Engineer: The target is a DUF1540 domain-containing protein from Clostridium: MAKLNCSVKNCTNNYDSYCCINEIKVVGAQASASEATCCENFQESEDAFTNNIQTPNINLSINCEATNCNHNSNCTCEADYVDINGAWAYECGETKCSSFSCK

The starting antibody Fv is: VH: QVQLVQSGAEVKKPGASVKVSCKAFGYTFTSYPIHWVRQAPGQGLEWVGWIKTKSGKTNYAQKFQGRVTMTRDTSISTAYMELSRLRSDDTAVYYCARGDNNYDALDIWGQGTMVTVSS VL: DIQMTQSPSSVSASVGDRVTIACRASESILTYLNWYQQRPGKAPQLLIYAASTLYSGVPSRFSGSGSGTDFTLTINSLQPEDFATYYCQQYKSVAPTFGGGTKLEIK

A model of the two together, with the target as the first chain:
Amino acid sequence: MAKLNCSVKNCTNNYDSYCCINEIKVVGAQASASEATCCENFQESEDAFTNNIQTPNINLSINCEATNCNHNSNCTCEADYVDINGAWAYECGETKCSSFSCK
Amino acid sequence: QVQLVQSGAEVKKPGASVKVSCKAFGYTFTSYPIHWVRQAPGQGLEWVGWIKTKSGKTNYAQKFQGRVTMTRDTSISTAYMELSRLRSDDTAVYYCARGDNNYDALDIWGQGTMVTVSS
Amino acid sequence: DIQMTQSPSSVSASVGDRVTIACRASESILTYLNWYQQRPGKAPQLLIYAASTLYSGVPSRFSGSGSGTDFTLTINSLQPEDFATYYCQQYKSVAPTFGGGTKLEIK
Repeated sequence: MAKLNCSVKNCTNNYDSYCCINEIKVVGAQASASEATCCENFQESEDAFTNNIQTPNINLSINCEATNCNHNSNCTCEADYVDINGAWAYECGETKCSSFSCK
Repeated sequence: QVQLVQSGAEVKKPGASVKVSCKAFGYTFTSYPIHWVRQAPGQGLEWVGWIKTKSGKTNYAQKFQGRVTMTRDTSISTAYMELSRLRSDDTAVYYCARGDNNYDALDIWGQGTMVTVSS
Repeated sequence: DIQMTQSPSSVSASVGDRVTIACRASESILTYLNWYQQRPGKAPQLLIYAASTLYSGVPSRFSGSGSGTDFTLTINSLQPEDFATYYCQQYKSVAPTFGGGTKLEIK
């Protein structure tokens, strides 16, 4: 479990910088830098209104394909803190794990 | 060299429209949104809106909703902002800027286009 | 919208001085804050992102700090090229907003 903040406001799962799903996957098995990672669970928010019951998670499970990251242990992120960036992303590839630390 | 180059200064009368262009060089235009920010003389920066250069989808500040139209032409790597029903308080320098999701910031700015609205 | 308040609105200083510029958000913006420098007659330029990280090519005499609602830009040992207007900008909300600016003038 890691504490997560996410600037990706254009994601349907984002509420006040928190993620409303309790498990995400960071992809980028060949990543050597943050820019080569992304959040697989990114889903572009349309202008569509939803009256959703936001259940923001301060901590969540993070699965991670980026085995070249110091925080990765058996495809699980063991960092205490994770930041996901991409404030103006409109697809997965424009998000990134900015907590990636190359071995 | 990465840069944004804007069209030249415009002088308009109240009620007219203006269309400012912003041409991108040295990077993949469709990989970054374009924001428009204006600055009235002696005043601060005001966000007007942005366009997703790949899809053409837009998001406008509520103040400009109904008066601004942002478009792009991906074949010439150029973004456009058109502001209609101009009034004297629209006099400003209009900037385009590239949104870079690696920094969550406006990392490259055009030189600005002065739009003067006077009777 | 999240309002950004900068202080002071202007400051006079000499080359070699240390200057501190404050930016306050109307609600917590975590570290979702950028600083821009605008020299007279020029477009703004990115200076600091994520509250405290220097953009590429920015001299180390610039530093940013803060989180939540209170943020500070510090310029150590002012140089002639540092006389400009500085803007903070939040990106926590969908509509990013800028502070009113702080004009740094030569004394």

Analyst: All structures and binding effects discussed here are inferred by computation, not measured.

Engineer: Numbering each chain sequentially, what happens with heavy K57->P plus heavy N101->G?

Analyst: Heavy K57 forms salt bridges with target E44 and E46, while heavy N101 rests against target G86 and W88 and hydrogen-bonds to the A87 and W88 backbone. Computed binding goes down sharply. No reliable complex emerges; both substitutions remove contacting side chains, so either could be responsible.

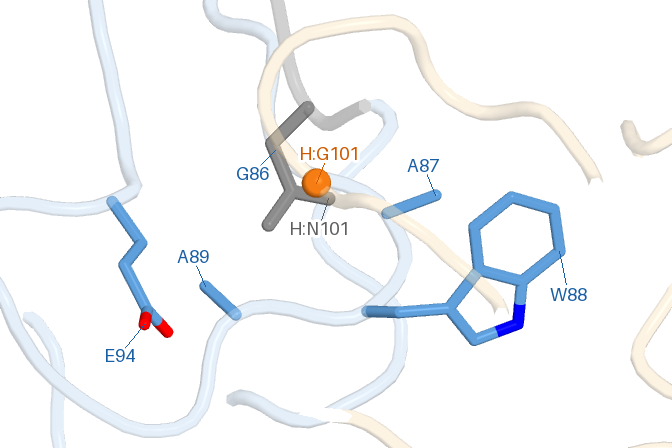
Heavy N101->G near target G86, A87 and W88, with the old side chain gray, the new orange and target residues blue. Each close-up shows one of several predicted models, with close polar atoms joined by dashes; a bond that most other predictions lack is treated as absent in the text.

Engineer: What about heavy D100->G with light K92->Q?

Analyst: Heavy D100 grazes target W88, and light K92 pairs with target D16. Predicted binding is greatly reduced, and the mutant cannot be placed with confidence. The lost charge pair or a looser CDR-H3 might explain it.

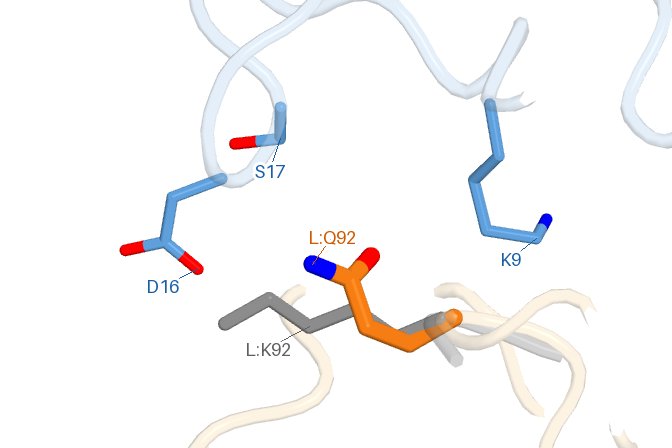
Light K92->Q, overlaid on the template's pose, near target K9, D16 and S17.

Engineer: And light V94->Y?

Analyst: This CDR-L3 valine only brushes target K9. The substitution is expected to reduce affinity. Tyrosine lies against target K9 and A48, and heavy K57 gains a hydrogen bond to the target E46 backbone, so the contacts don't explain the decline.

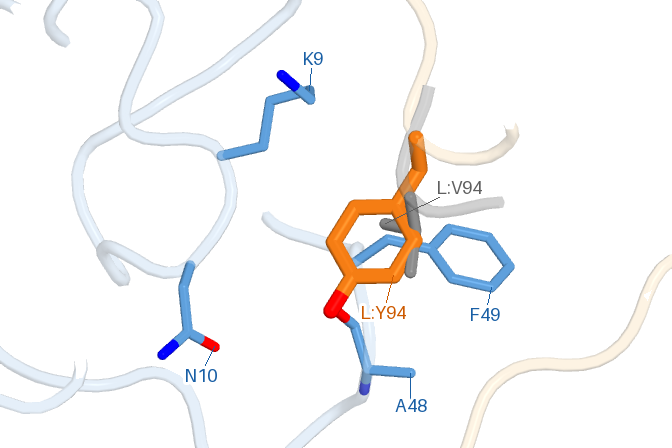
Light V94->Y near target K9, N10 and A48.

Engineer: How does light Y91->V fare?

Analyst: Light Y91 hydrogen-bonds to target K9 through its own backbone. Predicted binding is essentially unchanged, and the starting design remains the template. Valine keeps that bond, which probably explains the tolerance, although light Y32 loses its bond to the target S7 backbone.

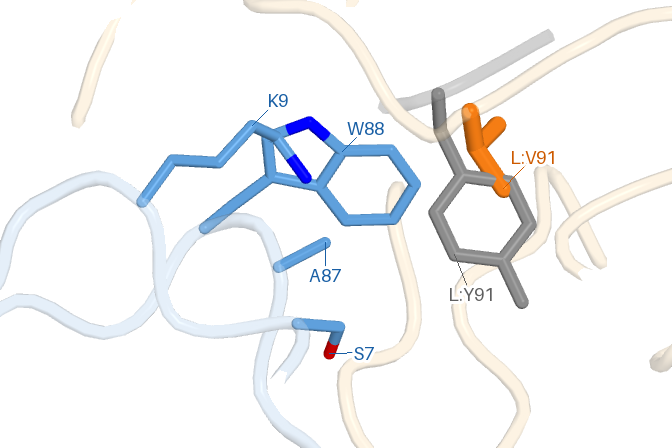
Light Y91->V near target S7, K9 and A87.

Engineer: What does heavy D104->Y do?

Analyst: This CDR-H3 aspartate hydrogen-bonds to target S7 and N85 and to the backbone of G86 and A87. Computed binding drops steeply, leaving no dependable pose. A bulky ring probably cannot fit where the carboxylate gathers those partners.

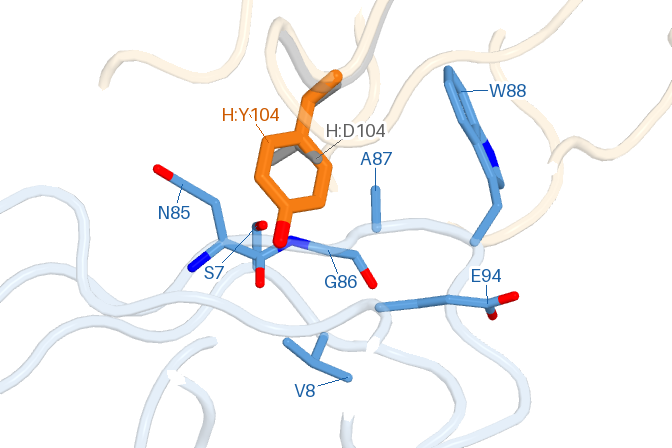
Heavy D104->Y, overlaid on the template's pose, near target S7, N85, G86 and A87.

Engineer: And heavy N101->V alone?

Analyst: That is the asparagine bonded to the backbone of target A87 and W88. Predicted binding is severely reduced, with no trustworthy complex to inspect. Valine, like glycine, lacks the amide, which suggests that those hydrogen bonds matter.

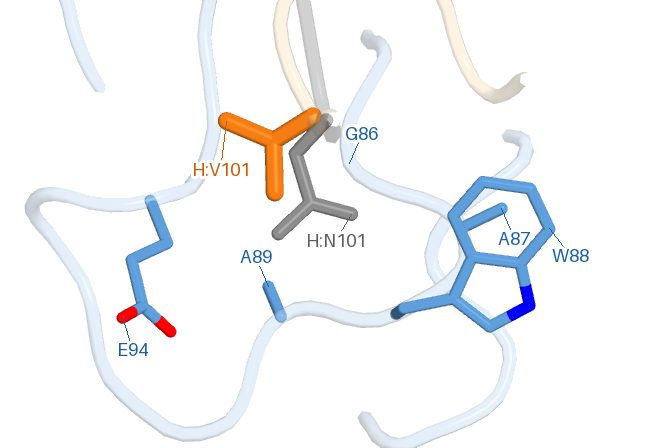
Heavy N101->V near target G86, A87 and W88.

Engineer: What about a small polar residue, heavy D104->S?

Analyst: Again, the aspartate links target S7 with the N85 to A87 stretch. Serine is expected to reduce affinity greatly, and the binding geometry becomes uncertain. Since large and small replacements both suffer, the site probably depends on the carboxylate's reach and ability to accept hydrogen bonds.

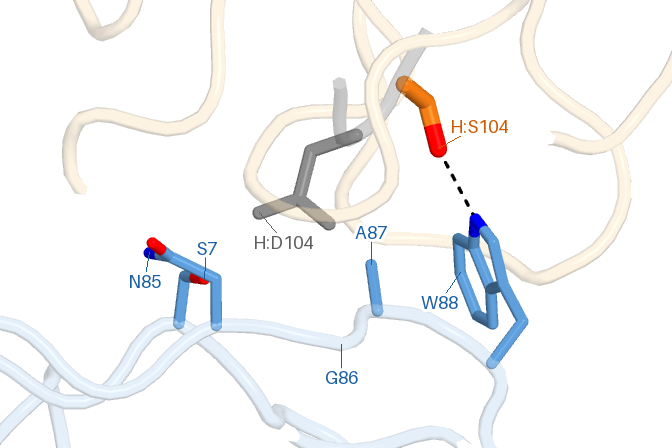
Heavy D104->S near target S7, N85, G86 and A87.

Engineer: What follows from light Y32->R?

Analyst: This CDR-L1 tyrosine sits against target S7 and S17 and hydrogen-bonds to the C6 and S7 backbone. Computed binding goes far down, without a credible pose. Flexible, charged arginine probably cannot reproduce a flat ring holding a hydroxyl in place.

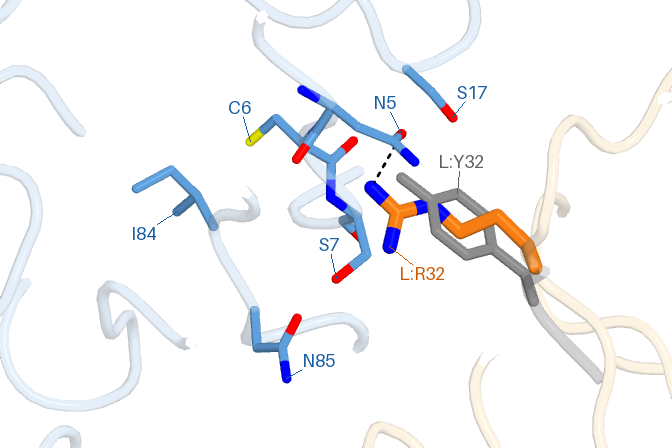
Light Y32->R near target C6, S7 and S17.

Engineer: Suppose heavy P33->K comes with light S93->R?

Analyst: Heavy P33 lightly touches target W88 and Y90, and light S93 skims target K9. Predicted binding is strongly reduced, and no clear arrangement emerges. Lysine might crowd the target's aromatic rings, or arginine might repel target K9; the pair leaves this unresolved.

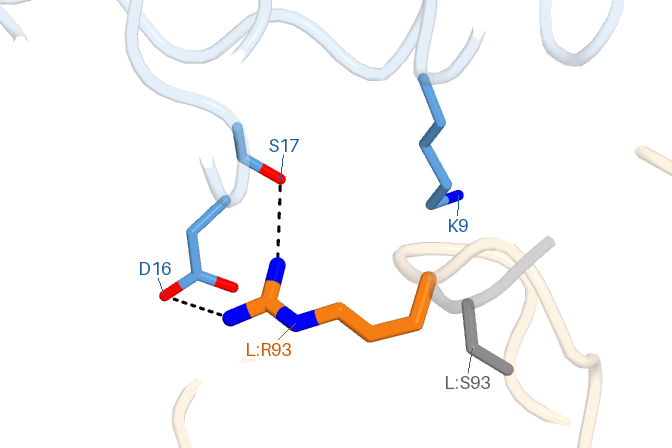
Light S93->R near target K9, D16 and S17.

Engineer: And heavy S31->T, in CDR-H1?

Analyst: The serine makes only glancing contact with target Y90 and E94. Computed binding holds about level, so the template keeps serine. Threonine just reaches target E94, suggesting that neither residue contributes much.

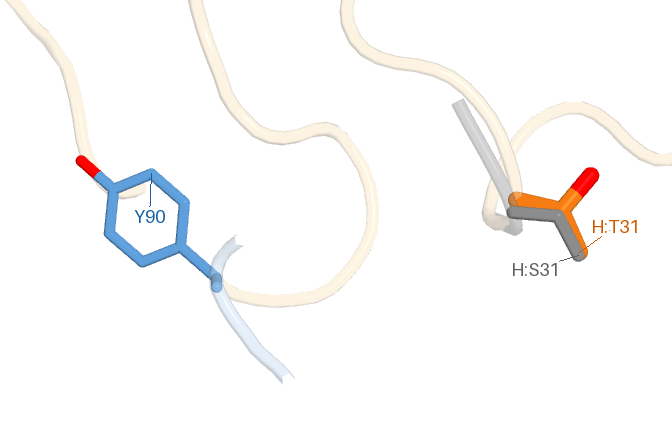
Heavy S31->T near target Y90.

Engineer: How about heavy N102->Q?

Analyst: Heavy N102 uses its backbone to hydrogen-bond to target K96. Predicted binding is about the same, and the template is still the starting design. The bond survives, probably because it needs no particular side chain, and heavy K57 adds contacts with target E46 to no evident benefit.

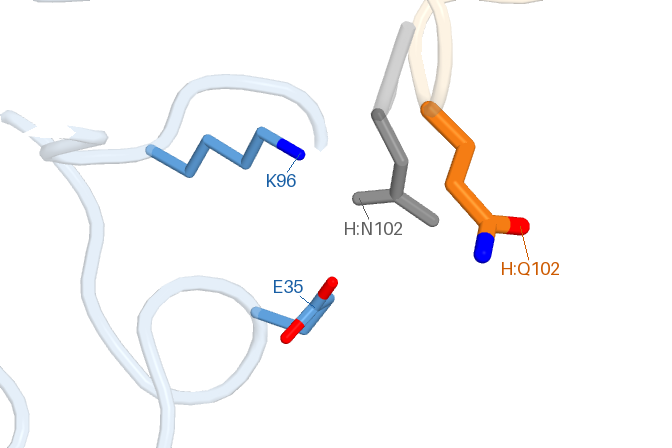
Heavy N102->Q near target E35 and K96.

Engineer: What happens with heavy Y103->I plus light P96->D?

Analyst: Neither original residue touches the target consistently. Computed binding goes up, and this mutant becomes the template. Light D96 forms a salt bridge with target K9 and both hydrogen-bonds to and presses against W88, while heavy I103 grazes target N85. Light Y91 now meets target A87, and the light S93 backbone bonds to target K9, though heavy N102 loses its bond to target K96. Pairing the target's lysine with an acid is the likeliest benefit, but neither substitution appears alone.

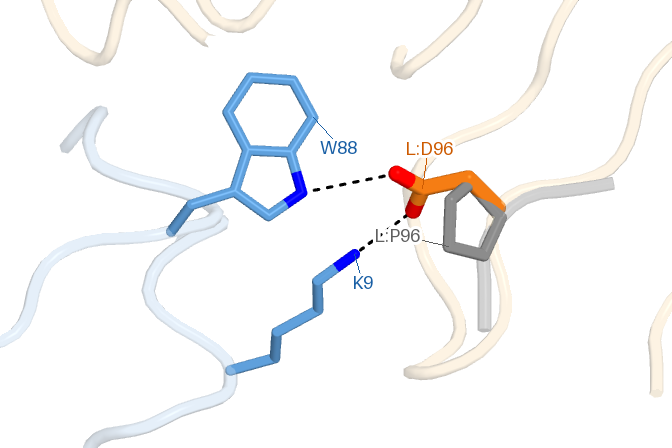
Light P96->D near target K9 and W88.

Engineer: On that template, what about heavy N102->K with light L30->S?

Analyst: Heavy N102 now lies against target E35 and K96, with a backbone bond to target N85; light L30 contacts target N5. Predicted binding is reduced, so neither is kept. Lysine merely brushes target K96, and serine hardly reaches N5. Heavy N101 also loses its bond to target A87, and light D96 its packing against target W88. Charge repulsion from target K96 and the loss of leucine's bulk could both contribute.

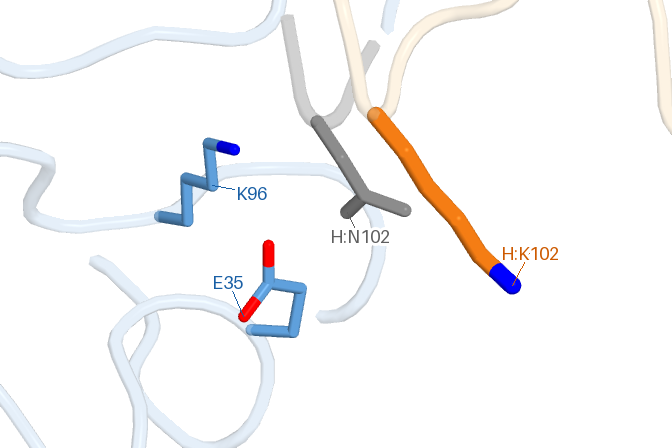
Heavy N102->K near target E35 and K96.

Engineer: And heavy K52->S with heavy T58->L, both in CDR-H2?

Analyst: Heavy K52 pairs with target E44 and leans on Y90; heavy T58 has no lasting contact. The pair is expected to enhance affinity and joins the template. Serine hydrogen-bonds to target E94, and leucine's backbone to target Y90. That tyrosine trades contacts with heavy T30 and K54 for packing against heavy W50 and K57, while heavy N101 shifts a bond from the backbone of target A87 to that of E94. The substitutions may together let target Y90 settle better against the loop.

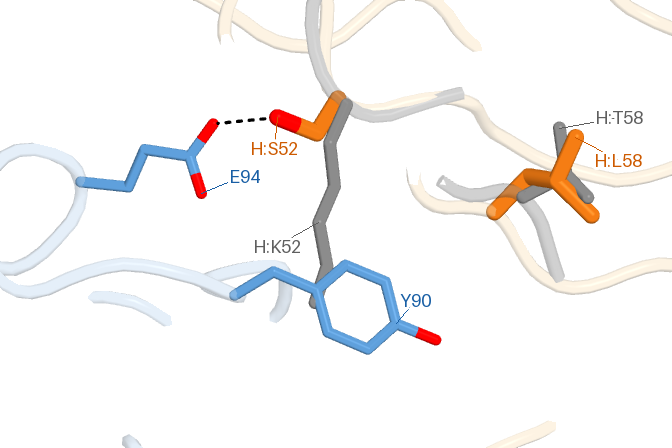
Heavy K52->S and T58->L near target Y90 and E94, with the old binder overlaid on the new pose.

Engineer: What does light V94->Y do in this background?

Analyst: The valine still only skims target K9. This time predicted binding is improved, and the template takes the tyrosine. It lies along target K9 and hydrogen-bonds to N10. Heavy N101 regains its hold on target A87 and W88, while the bonds from heavy S52 and N101 to target E94, and from heavy L58 to target Y90, disappear. The intervening substitutions, perhaps nearby light D96, may position the ring to bond with target N10, which it does not do in the starting background.

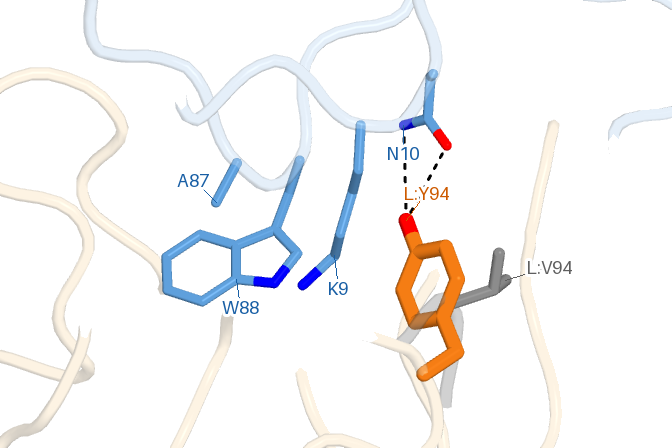
Light V94->Y near target K9, N10 and W88.

Engineer: And light L30->S with light Y94->W?

Analyst: Light L30 now only grazes target N5 and S17, while light Y94 engages target K9 and N10. Computed binding goes down, so the template stands. Serine makes no stable contact, and tryptophan touches target N10 without the hydrogen bond or the K9 packing. Those losses may outweigh the bonds gained from heavy S52, heavy L58 and light S93 to target E94, Y90 and K9, respectively. Light L30->S occurs in both this and an earlier disfavored pair, so tryptophan cannot take sole blame.

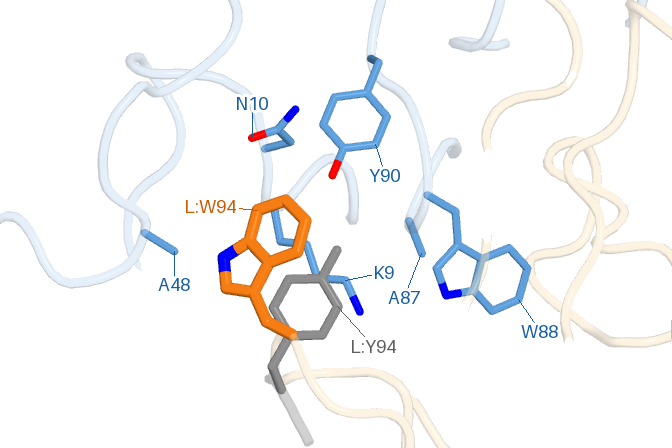
Light Y94->W near target K9, N10 and A48.

Engineer: Which design comes out best overall?

Analyst: The one carrying heavy K52->S, T58->L and Y103->I with light V94->Y and P96->D. Its predicted binding is greatly improved over the start, and its interface is modelled with confidence.

Its sequence is: VH: QVQLVQSGAEVKKPGASVKVSCKAFGYTFTSYPIHWVRQAPGQGLEWVGWISTKSGKLNYAQKFQGRVTMTRDTSISTAYMELSRLRSDDTAVYYCARGDNNIDALDIWGQGTMVTVSS VL: DIQMTQSPSSVSASVGDRVTIACRASESILTYLNWYQQRPGKAPQLLIYAASTLYSGVPSRFSGSGSGTDFTLTINSLQPEDFATYYCQQYKSYADTFGGGTKLEIK

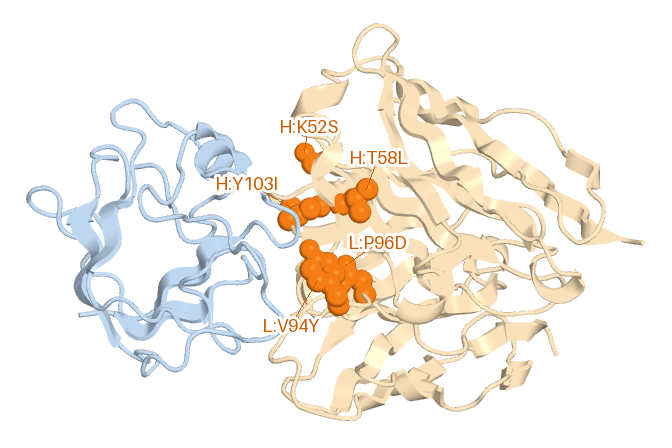
The whole final complex, with the target pale blue, the binder pale orange and side chains that differ from the start as orange spheres.

Engineer: So what does this target want from a binder?

Analyst: The predictions favor precise hydrogen bonding to its backbone: aspartate at heavy 104 and asparagine at heavy 101 for target G86 to W88, and tyrosine at light 32 for target C6 and S7. In the best model, heavy P33, H35 and W50 cradle target W88, and heavy W50 and K57 meet target Y90, with serine at heavy 52 and leucine at heavy 58 favored as a pair.

Charges are matched as well. Light D96 pairs with target K9, while lysines at heavy 54, heavy 57 and light 92 face target E91, E44 and D16. Tyrosine at light 94 suits target K9 and N10, but is favored only in the later background.

Heavy 31, heavy 102 and light 91 tolerate the single substitutions tried. The predictions argue against replacing heavy N101, heavy D104 or light Y32 and, less certainly, against adding positive charge beside target K9 or K96.